A binder for this site on a bacterial CopC domain-containing protein has to cope with hydrophobic side chains lying among charges of both signs. Covering the oily surface means approaching those charges, which are costly to strip of water without offering a partner. All structures and outcomes here are computational predictions, with no experimental measurements behind them.

Target sequence: MRAKLLAIGTGIGLALAATGAMAHPKLTSAVPAADGAERAASPTKEIRLNFSEGVIAKFSGLELRDESGKSIATGTPAADPKDKKQLVVPLSTPLVAGKYRVIWHVVSEDTHRVKGEYTFTIGN

Starting minibinder, 74 residues: SRMEELEADLAEVEQKIENGDEEIAQTERELAQAQGDGDGAREQLLLDLRAMLRTGYRKHLARKAAVLAEMAAQ

Backbone model:
């Protein structure tokens, strides 16, 4: 509550801005799971982002960085053919153990542009 | 009532038009930056995105005009 109010506290028109924000896509979960989220144990063949609404893969994607900030190459983003709310980004090689940062951007089917980032950790 | 429904439809489409204005303006700023950086691949992607946003924007303008016309016929 207070952290979100502080993030919005620079905007005097909170209620009106929040009305517009309710139409924006939101990252609802990811595989591998974000640090601090419920666990999702799965192979590291891909990064999968789940959103609250459908996304257009052509205009969507992510940047993957290791803990030192070095960019890690990924495959071409695609929407899951069975669920347009899922953006799938292949990995050509498994990730070594460590902490990673995902910087993502999406364009929703109703033409909203949203960015975000999170970290995840690969354990041994 | 019908007029209340039309007023709600108008408010909704006006919000979509406002959002579209903001997204197109942001895309045009990013396009100018990609052009200044000489990033042809990013430039092409942003041109395609702008075209898609403009198409959606025109649909919202047409929807607004239809709602206003129906309100005037009440």

The binder met the target with helices 1 and 2. Each step mutated the binder's running best, initially the starting design.

### Step 1: Asn19→Ile and Asp48→Arg

Asn19 in helix 1 hydrogen-bonded to target His112. Asp48 in helix 2 lay against target Lys58 and Phe59, forming a salt bridge with the lysine. Against the start, this pair was predicted to bind worse and was dropped. No reliable pose emerged. Arginine may have repelled Lys58, but isoleucine also removed a hydrogen-bonding group.

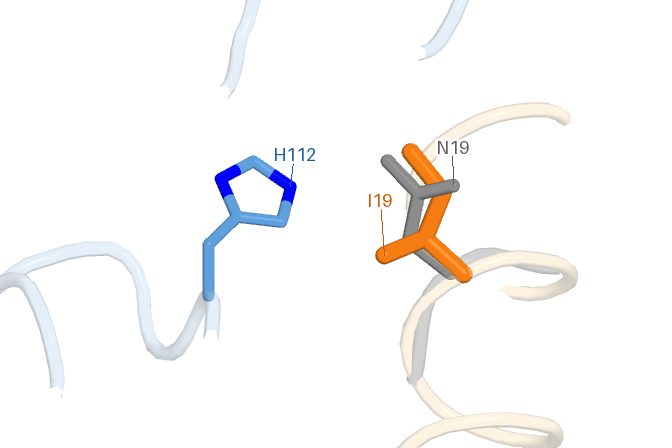
Asn19→Ile overlaid on the earlier pose near target His112, with the old side chain gray, the new one orange and target residues blue. Only one of the repeated predictions is pictured each time, with dashes for its possible hydrogen bonds; the text counts only contacts that most of the models share.

### Step 2: Glu18→Ala and Met52→Phe

Glu18 in helix 1 had no steady partner, while Met52 in helix 2 touched target Ile56 and Phe59. These mutations raised predicted affinity, giving a new running best. Phe52 kept both contacts and added target Val107, Glu109 and Thr111, and in the shifted pose binder Lys16 formed a salt bridge with target Asp110. The ring's wider coverage is a plausible cause, though neither mutation was tested alone.

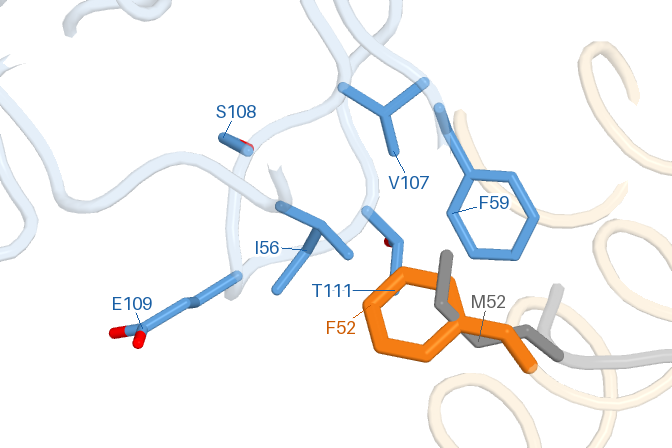
Met52→Phe among target Ile56, Phe59, Val107, Glu109 and Thr111.

### Step 3: Leu49→Tyr and Phe52→Trp

Leu49 in helix 2 rested on target Phe59, Val107 and Arg113, beside the patch under binder Phe52. Once both were enlarged, the modelled interaction stayed about as strong, and the running best stood. Trp52 covered the same residues. Tyr49 lost target Arg113 and binder Leu45 lost target Lys58, perhaps offsetting new hydrogen bonds from binder Asn19 to target Asp110 and Thr111.

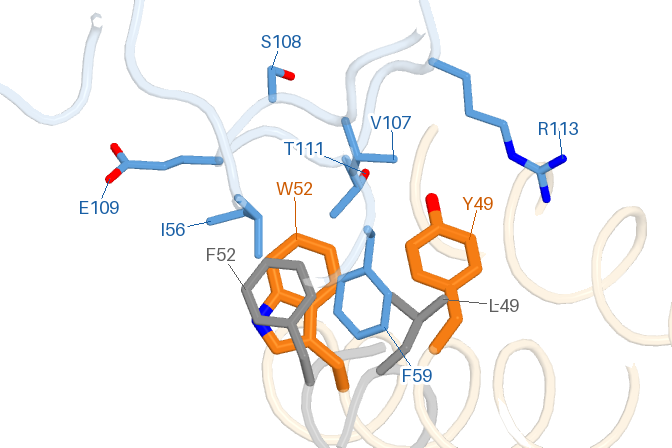
Phe52→Trp and Leu49→Tyr with target Ile56, Phe59, Val107 and Arg113.

### Step 4: Asn19→Glu and Leu53→Lys

Asn19 now only grazed target Thr111 and His112, and Leu53 in helix 2 leaned on that threonine. The mutations badly undermined the predicted interaction and were discarded. With no dependable pose, one can only suspect that the new charges were costly to bury.

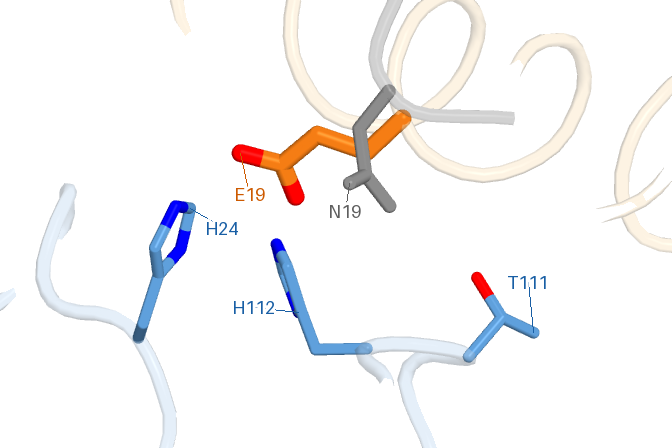
Asn19→Glu overlaid on the earlier pose near target His24, Thr111 and His112.

### Step 5: Asn19→Thr and Asp48→Phe

These mutations replaced the lightly engaged Asn19 and the acid paired with target Lys58. With both applied, binding was expected to remain about the same, and neither was kept. Phe48 touched only target Phe59, and the salt bridge to target Asp110 also vanished. New packing against target His24 (from Thr19), His112 and Arg113 may have compensated, so the Lys58 bridge appeared dispensable here.

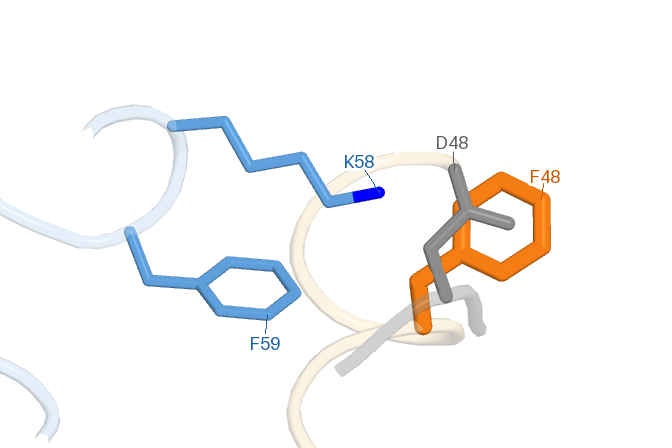
Asp48→Phe beside target Lys58 and Phe59.

### Step 6: Leu49→Phe and Phe52→Asn

Both original residues contacted target Phe59 and Val107. Computed against the running best, the outcome was strongly negative for binding. The variant could not be placed reliably, but a small polar asparagine would probably cover this hydrophobic patch poorly. Phe49 may have contributed too.

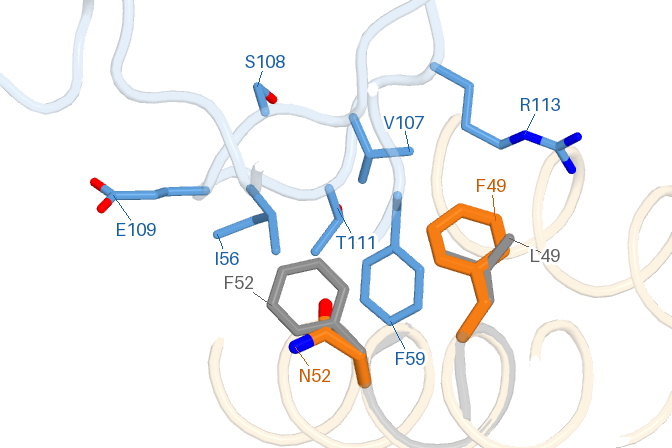
Phe52→Asn and Leu49→Phe overlaid on the earlier pose near target Ile56, Phe59 and Val107.

### Step 7: Thr27→Trp and Asp48→Ile

Thr27 in helix 1 hydrogen-bonded to target Arg113, and Asp48 paired with target Lys58. Predicted binding was far worse than for the running best, and the pose was uncertain. Since position 48 had tolerated a hydrophobe in step 5, crowding by tryptophan is a reasonable but unproven suspect.

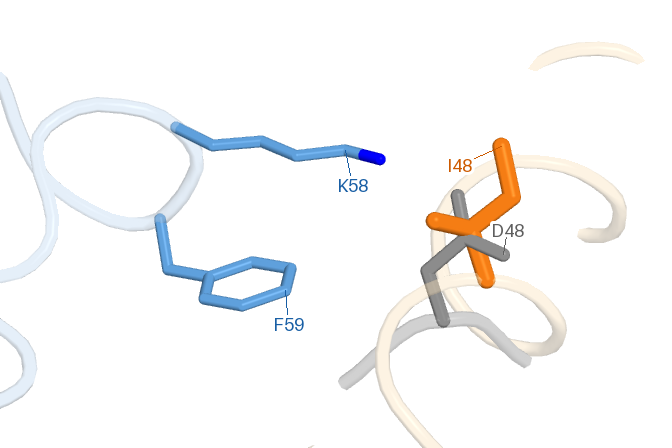
Asp48→Ile overlaid on the earlier pose beside target Lys58 and Phe59.

### Step 8: Asn19→Tyr and Asp48→Glu

Asn19 brushed target Thr111 and His112, while Asp48 met target Lys58 and Phe59. This pair raised computed affinity and became the running best. Tyr19 packed against His112 and hydrogen-bonded to the backbone of target Arg113, a residue that binder Leu53 now also touched. Glu48 preserved the salt bridge. Tyrosine's ring and hydroxyl plausibly suited this partly polar surface, although the longer acid may share the credit.

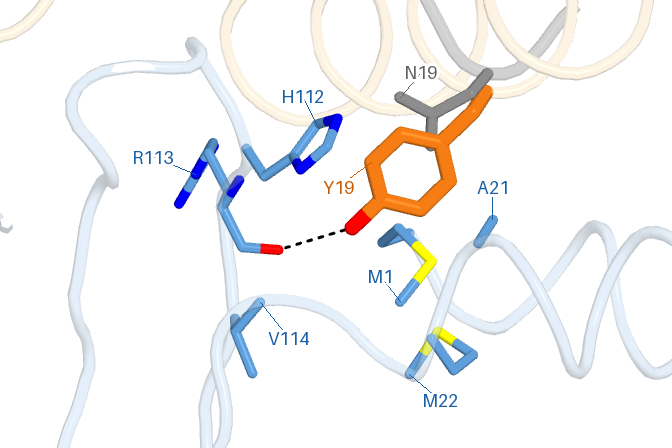
Asn19→Tyr near target His112 and Arg113, with the old binder overlaid on the new pose.

### Step 9: Gln15→Tyr and Thr27→Glu

Gln15 in helix 1 made no lasting contact, and Thr27 held its hydrogen bond to target Arg113. Once these mutations were introduced, the modelled interaction weakened. Tyr15 gained a hydrogen bond to target His24, but Glu27 hardly reached the arginine. An opposite charge apparently need not substitute for a well-placed hydrogen bond.

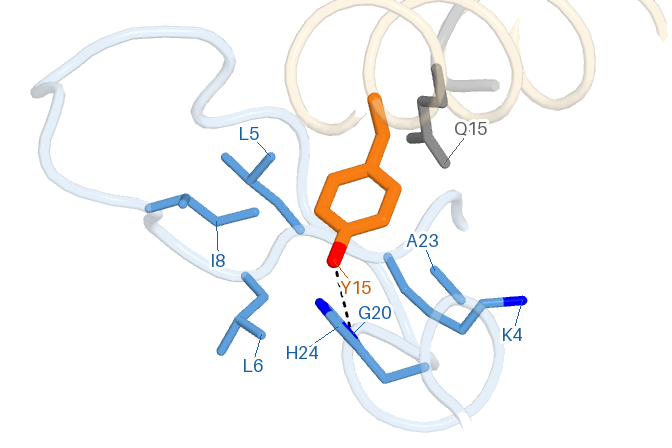
Gln15→Tyr near target Ala23 and His24.

### Step 10: Glu48→Lys

Glu48 formed a salt bridge with target Lys58 and touched target Phe59. This charge reversal undermined the predicted interaction. Lys48 retained the Phe59 contact but lost the bridge. As the only mutation, it accounts for the decline, probably by turning attraction into repulsion.

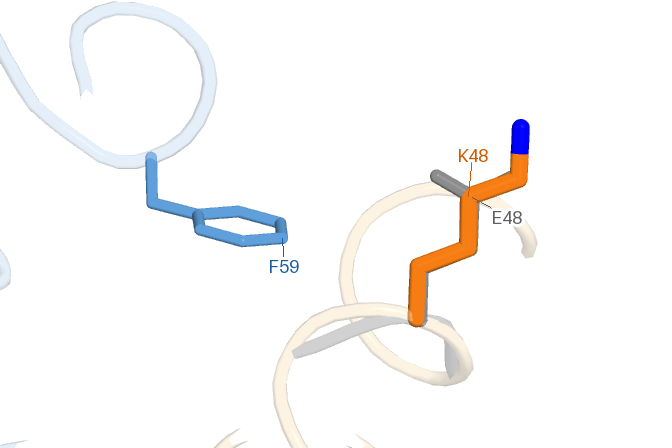
Glu48→Lys beside target Phe59, with the old binder overlaid on the new pose.

### Step 11: Phe52→His and Gly56→Trp

Phe52 spanned the hydrophobic patch, and binder Gly56, a turn further along helix 2, skimmed target Thr111. With both replaced, binding was expected to weaken greatly. His52 retained only target Phe59, and binder Glu23 and Leu53 left target Arg113. Those losses likely outweighed Trp56's packing against Thr111 and its hydrogen bond to target Asp110.

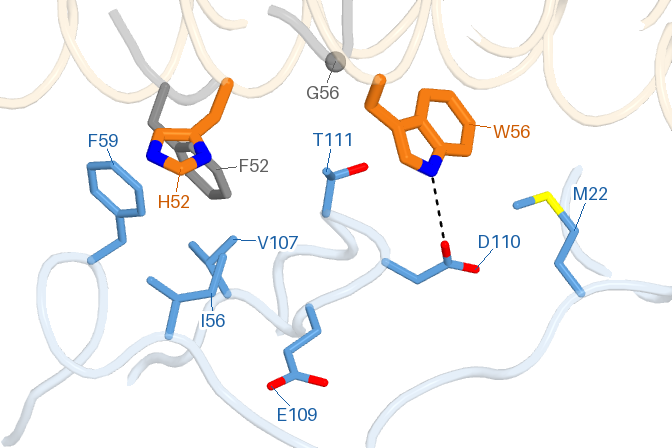
Phe52→His and Gly56→Trp with target Phe59, Val107, Asp110 and Thr111.

### Step 12: Tyr19→Trp and Gln26→Met

Tyr19 engaged target His112 and Arg113, while Gln26 in helix 1 scarcely met the arginine. The computed outcome was roughly flat for binding, leaving the running best in place. Trp19 touched target His24 and His112, hydrogen-bonding to the former, and Met26 lay against Arg113. With tyrosine's backbone hydrogen bond gone, this looked like an even trade.

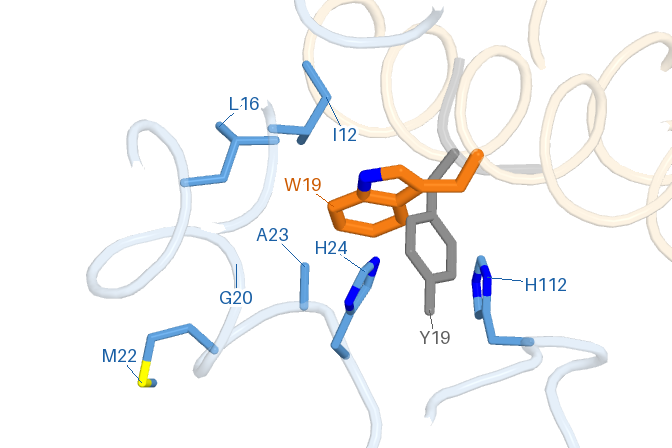
Tyr19→Trp near target His24 and His112.

### Step 13: Gln26→Trp and Thr27→Arg

Gln26 grazed target Arg113, and Thr27 hydrogen-bonded to it. Relative to the running best, predicted binding was far worse. Trp26 found no steady partner, and Arg27 put a positive charge near Arg113, which lost its salt bridge to binder Glu30 and its packing with binder Leu49 and Leu53. Repulsion probably unsettled the whole cluster.

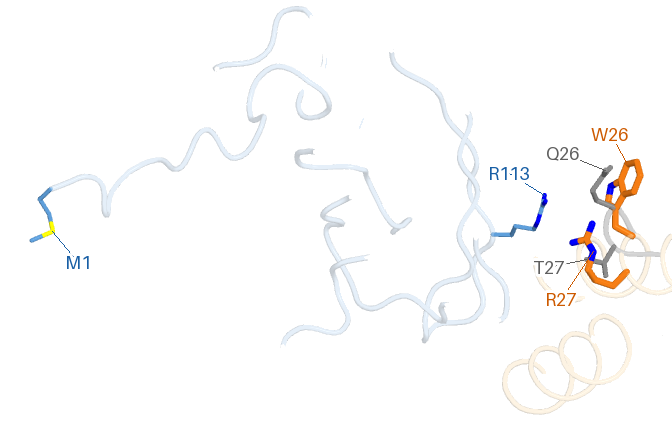
Thr27→Arg and Gln26→Trp with target Met1 and Arg113.

### Step 14: Leu45→Phe and Phe52→Leu

Leu45 in helix 2 touched target Phe59, part of the patch beneath Phe52. The swap sharply lowered predicted affinity. Phe45 kept its contact, but Leu52 reached only target Ile56 and Phe59, as methionine had. This suggests that position 52 needed breadth as well as hydrophobicity, though Phe45 cannot be cleared of blame.

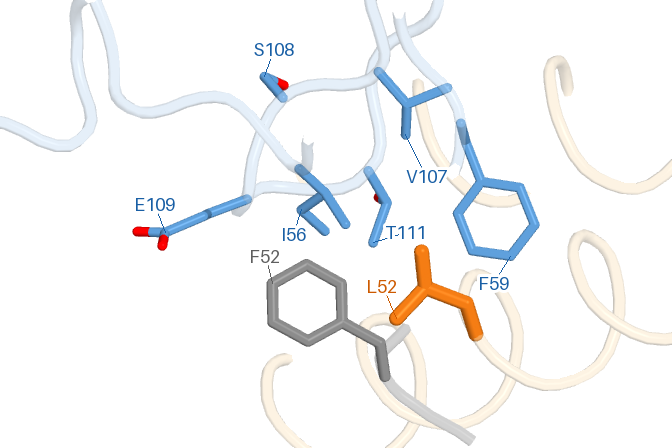
Phe52→Leu among target Ile56, Phe59, Val107, Glu109 and Thr111.

### Step 15: Glu22→Ala and Gln26→Lys

Glu22 in helix 1 had no stable contact, and Gln26 sat at the fringe of target Arg113. After these mutations, the modelled interaction weakened. The contacts were essentially unchanged and do not explain it. Making the helix more positive near the arginine is one possible cause.

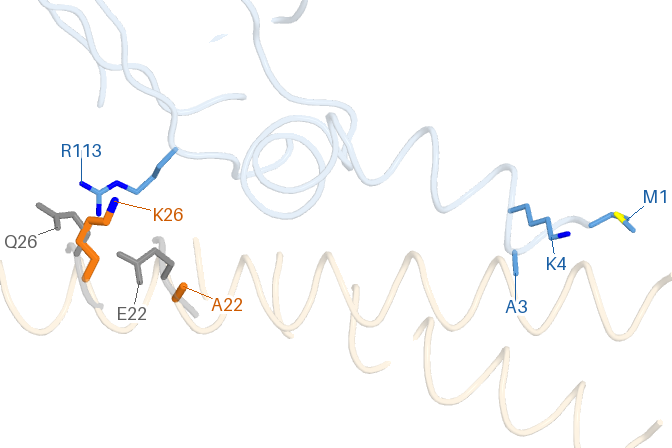
Gln26→Lys and Glu22→Ala near target Lys4 and Arg113.

### Step 16: Glu30→Trp and Glu48→His

Glu30 in helix 1 formed a salt bridge with target Arg113, as Glu48 did with target Lys58. Replacing them severely undermined the predicted interaction, leaving no trustworthy pose. Removing both charge pairs is a likely reason, though tryptophan's bulk could also matter.

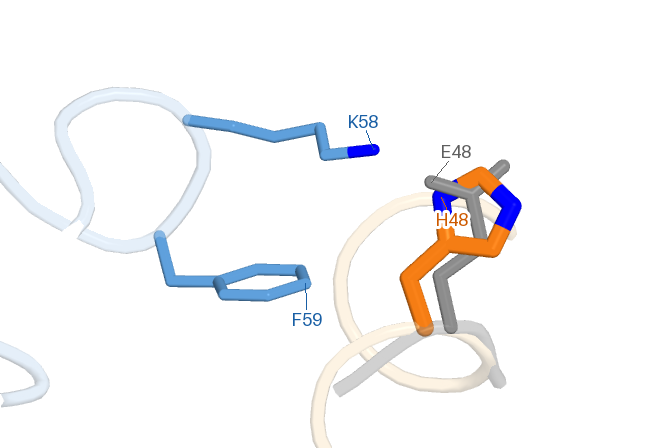
Glu48→His overlaid on the earlier pose beside target Lys58 and Phe59.

### Step 17: Glu23→Asp

Glu23 in helix 1 rested against target Arg113. With this mutation applied, binding was expected to strengthen greatly, and it was kept. Asp23 retained the packing and added a hydrogen bond to the arginine's backbone, while binder Lys16 settled against target Asp110. Removing one methylene preserved the charge, so the gain probably came from better placement of the carboxylate.

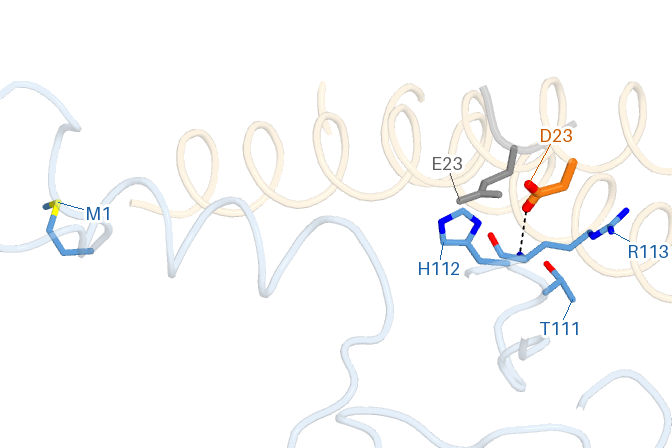
Glu23→Asp near target Thr111, His112 and Arg113.

The overall best came from step 17 and was predicted to bind far better than the start, with a confidently modelled interface. It carried Glu18→Ala, Asn19→Tyr, Glu23→Asp, Asp48→Glu and Met52→Phe.

Final sequence: SRMEELEADLAEVEQKIAYGDEDIAQTERELAQAQGDGDGAREQLLLELRAFLRTGYRKHLARKAAVLAEMAAQ

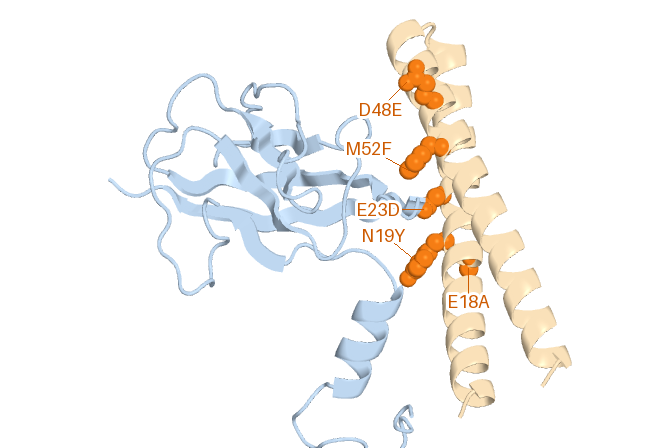
The final complex, with the target pale blue, the binder pale orange and side chains that differ from the start as orange spheres.

On binder helix 2, the predictions favored a broad, nonpolar aromatic at position 52, covering target Ile56, Phe59 and Val107 and extending to Glu109 and Thr111. Phenylalanine served and tryptophan appeared tolerated, whereas variants with asparagine, histidine or leucine fared far worse, each alongside a second mutation. Binder leucines 45, 49 and 53 completed the packing. Position 48, facing target Lys58, favored an acid over a positive charge.

On helix 1, they favored surrounding target Arg113 with a short aspartate at 23 for its backbone, a hydrogen-bonding threonine at 27 and a glutamate at 30 for its charge. Tyrosine or tryptophan at 19 suited target His24 and His112; in the final pose, Tyr19 touched both and hydrogen-bonded to His24. Binder Lys16 paired with target Asp110. The predictions argued against adding positive charge near target Lys58 or Arg113, against shrinking the ring at 52 and, less certainly, against bulky replacements at 27 and 30.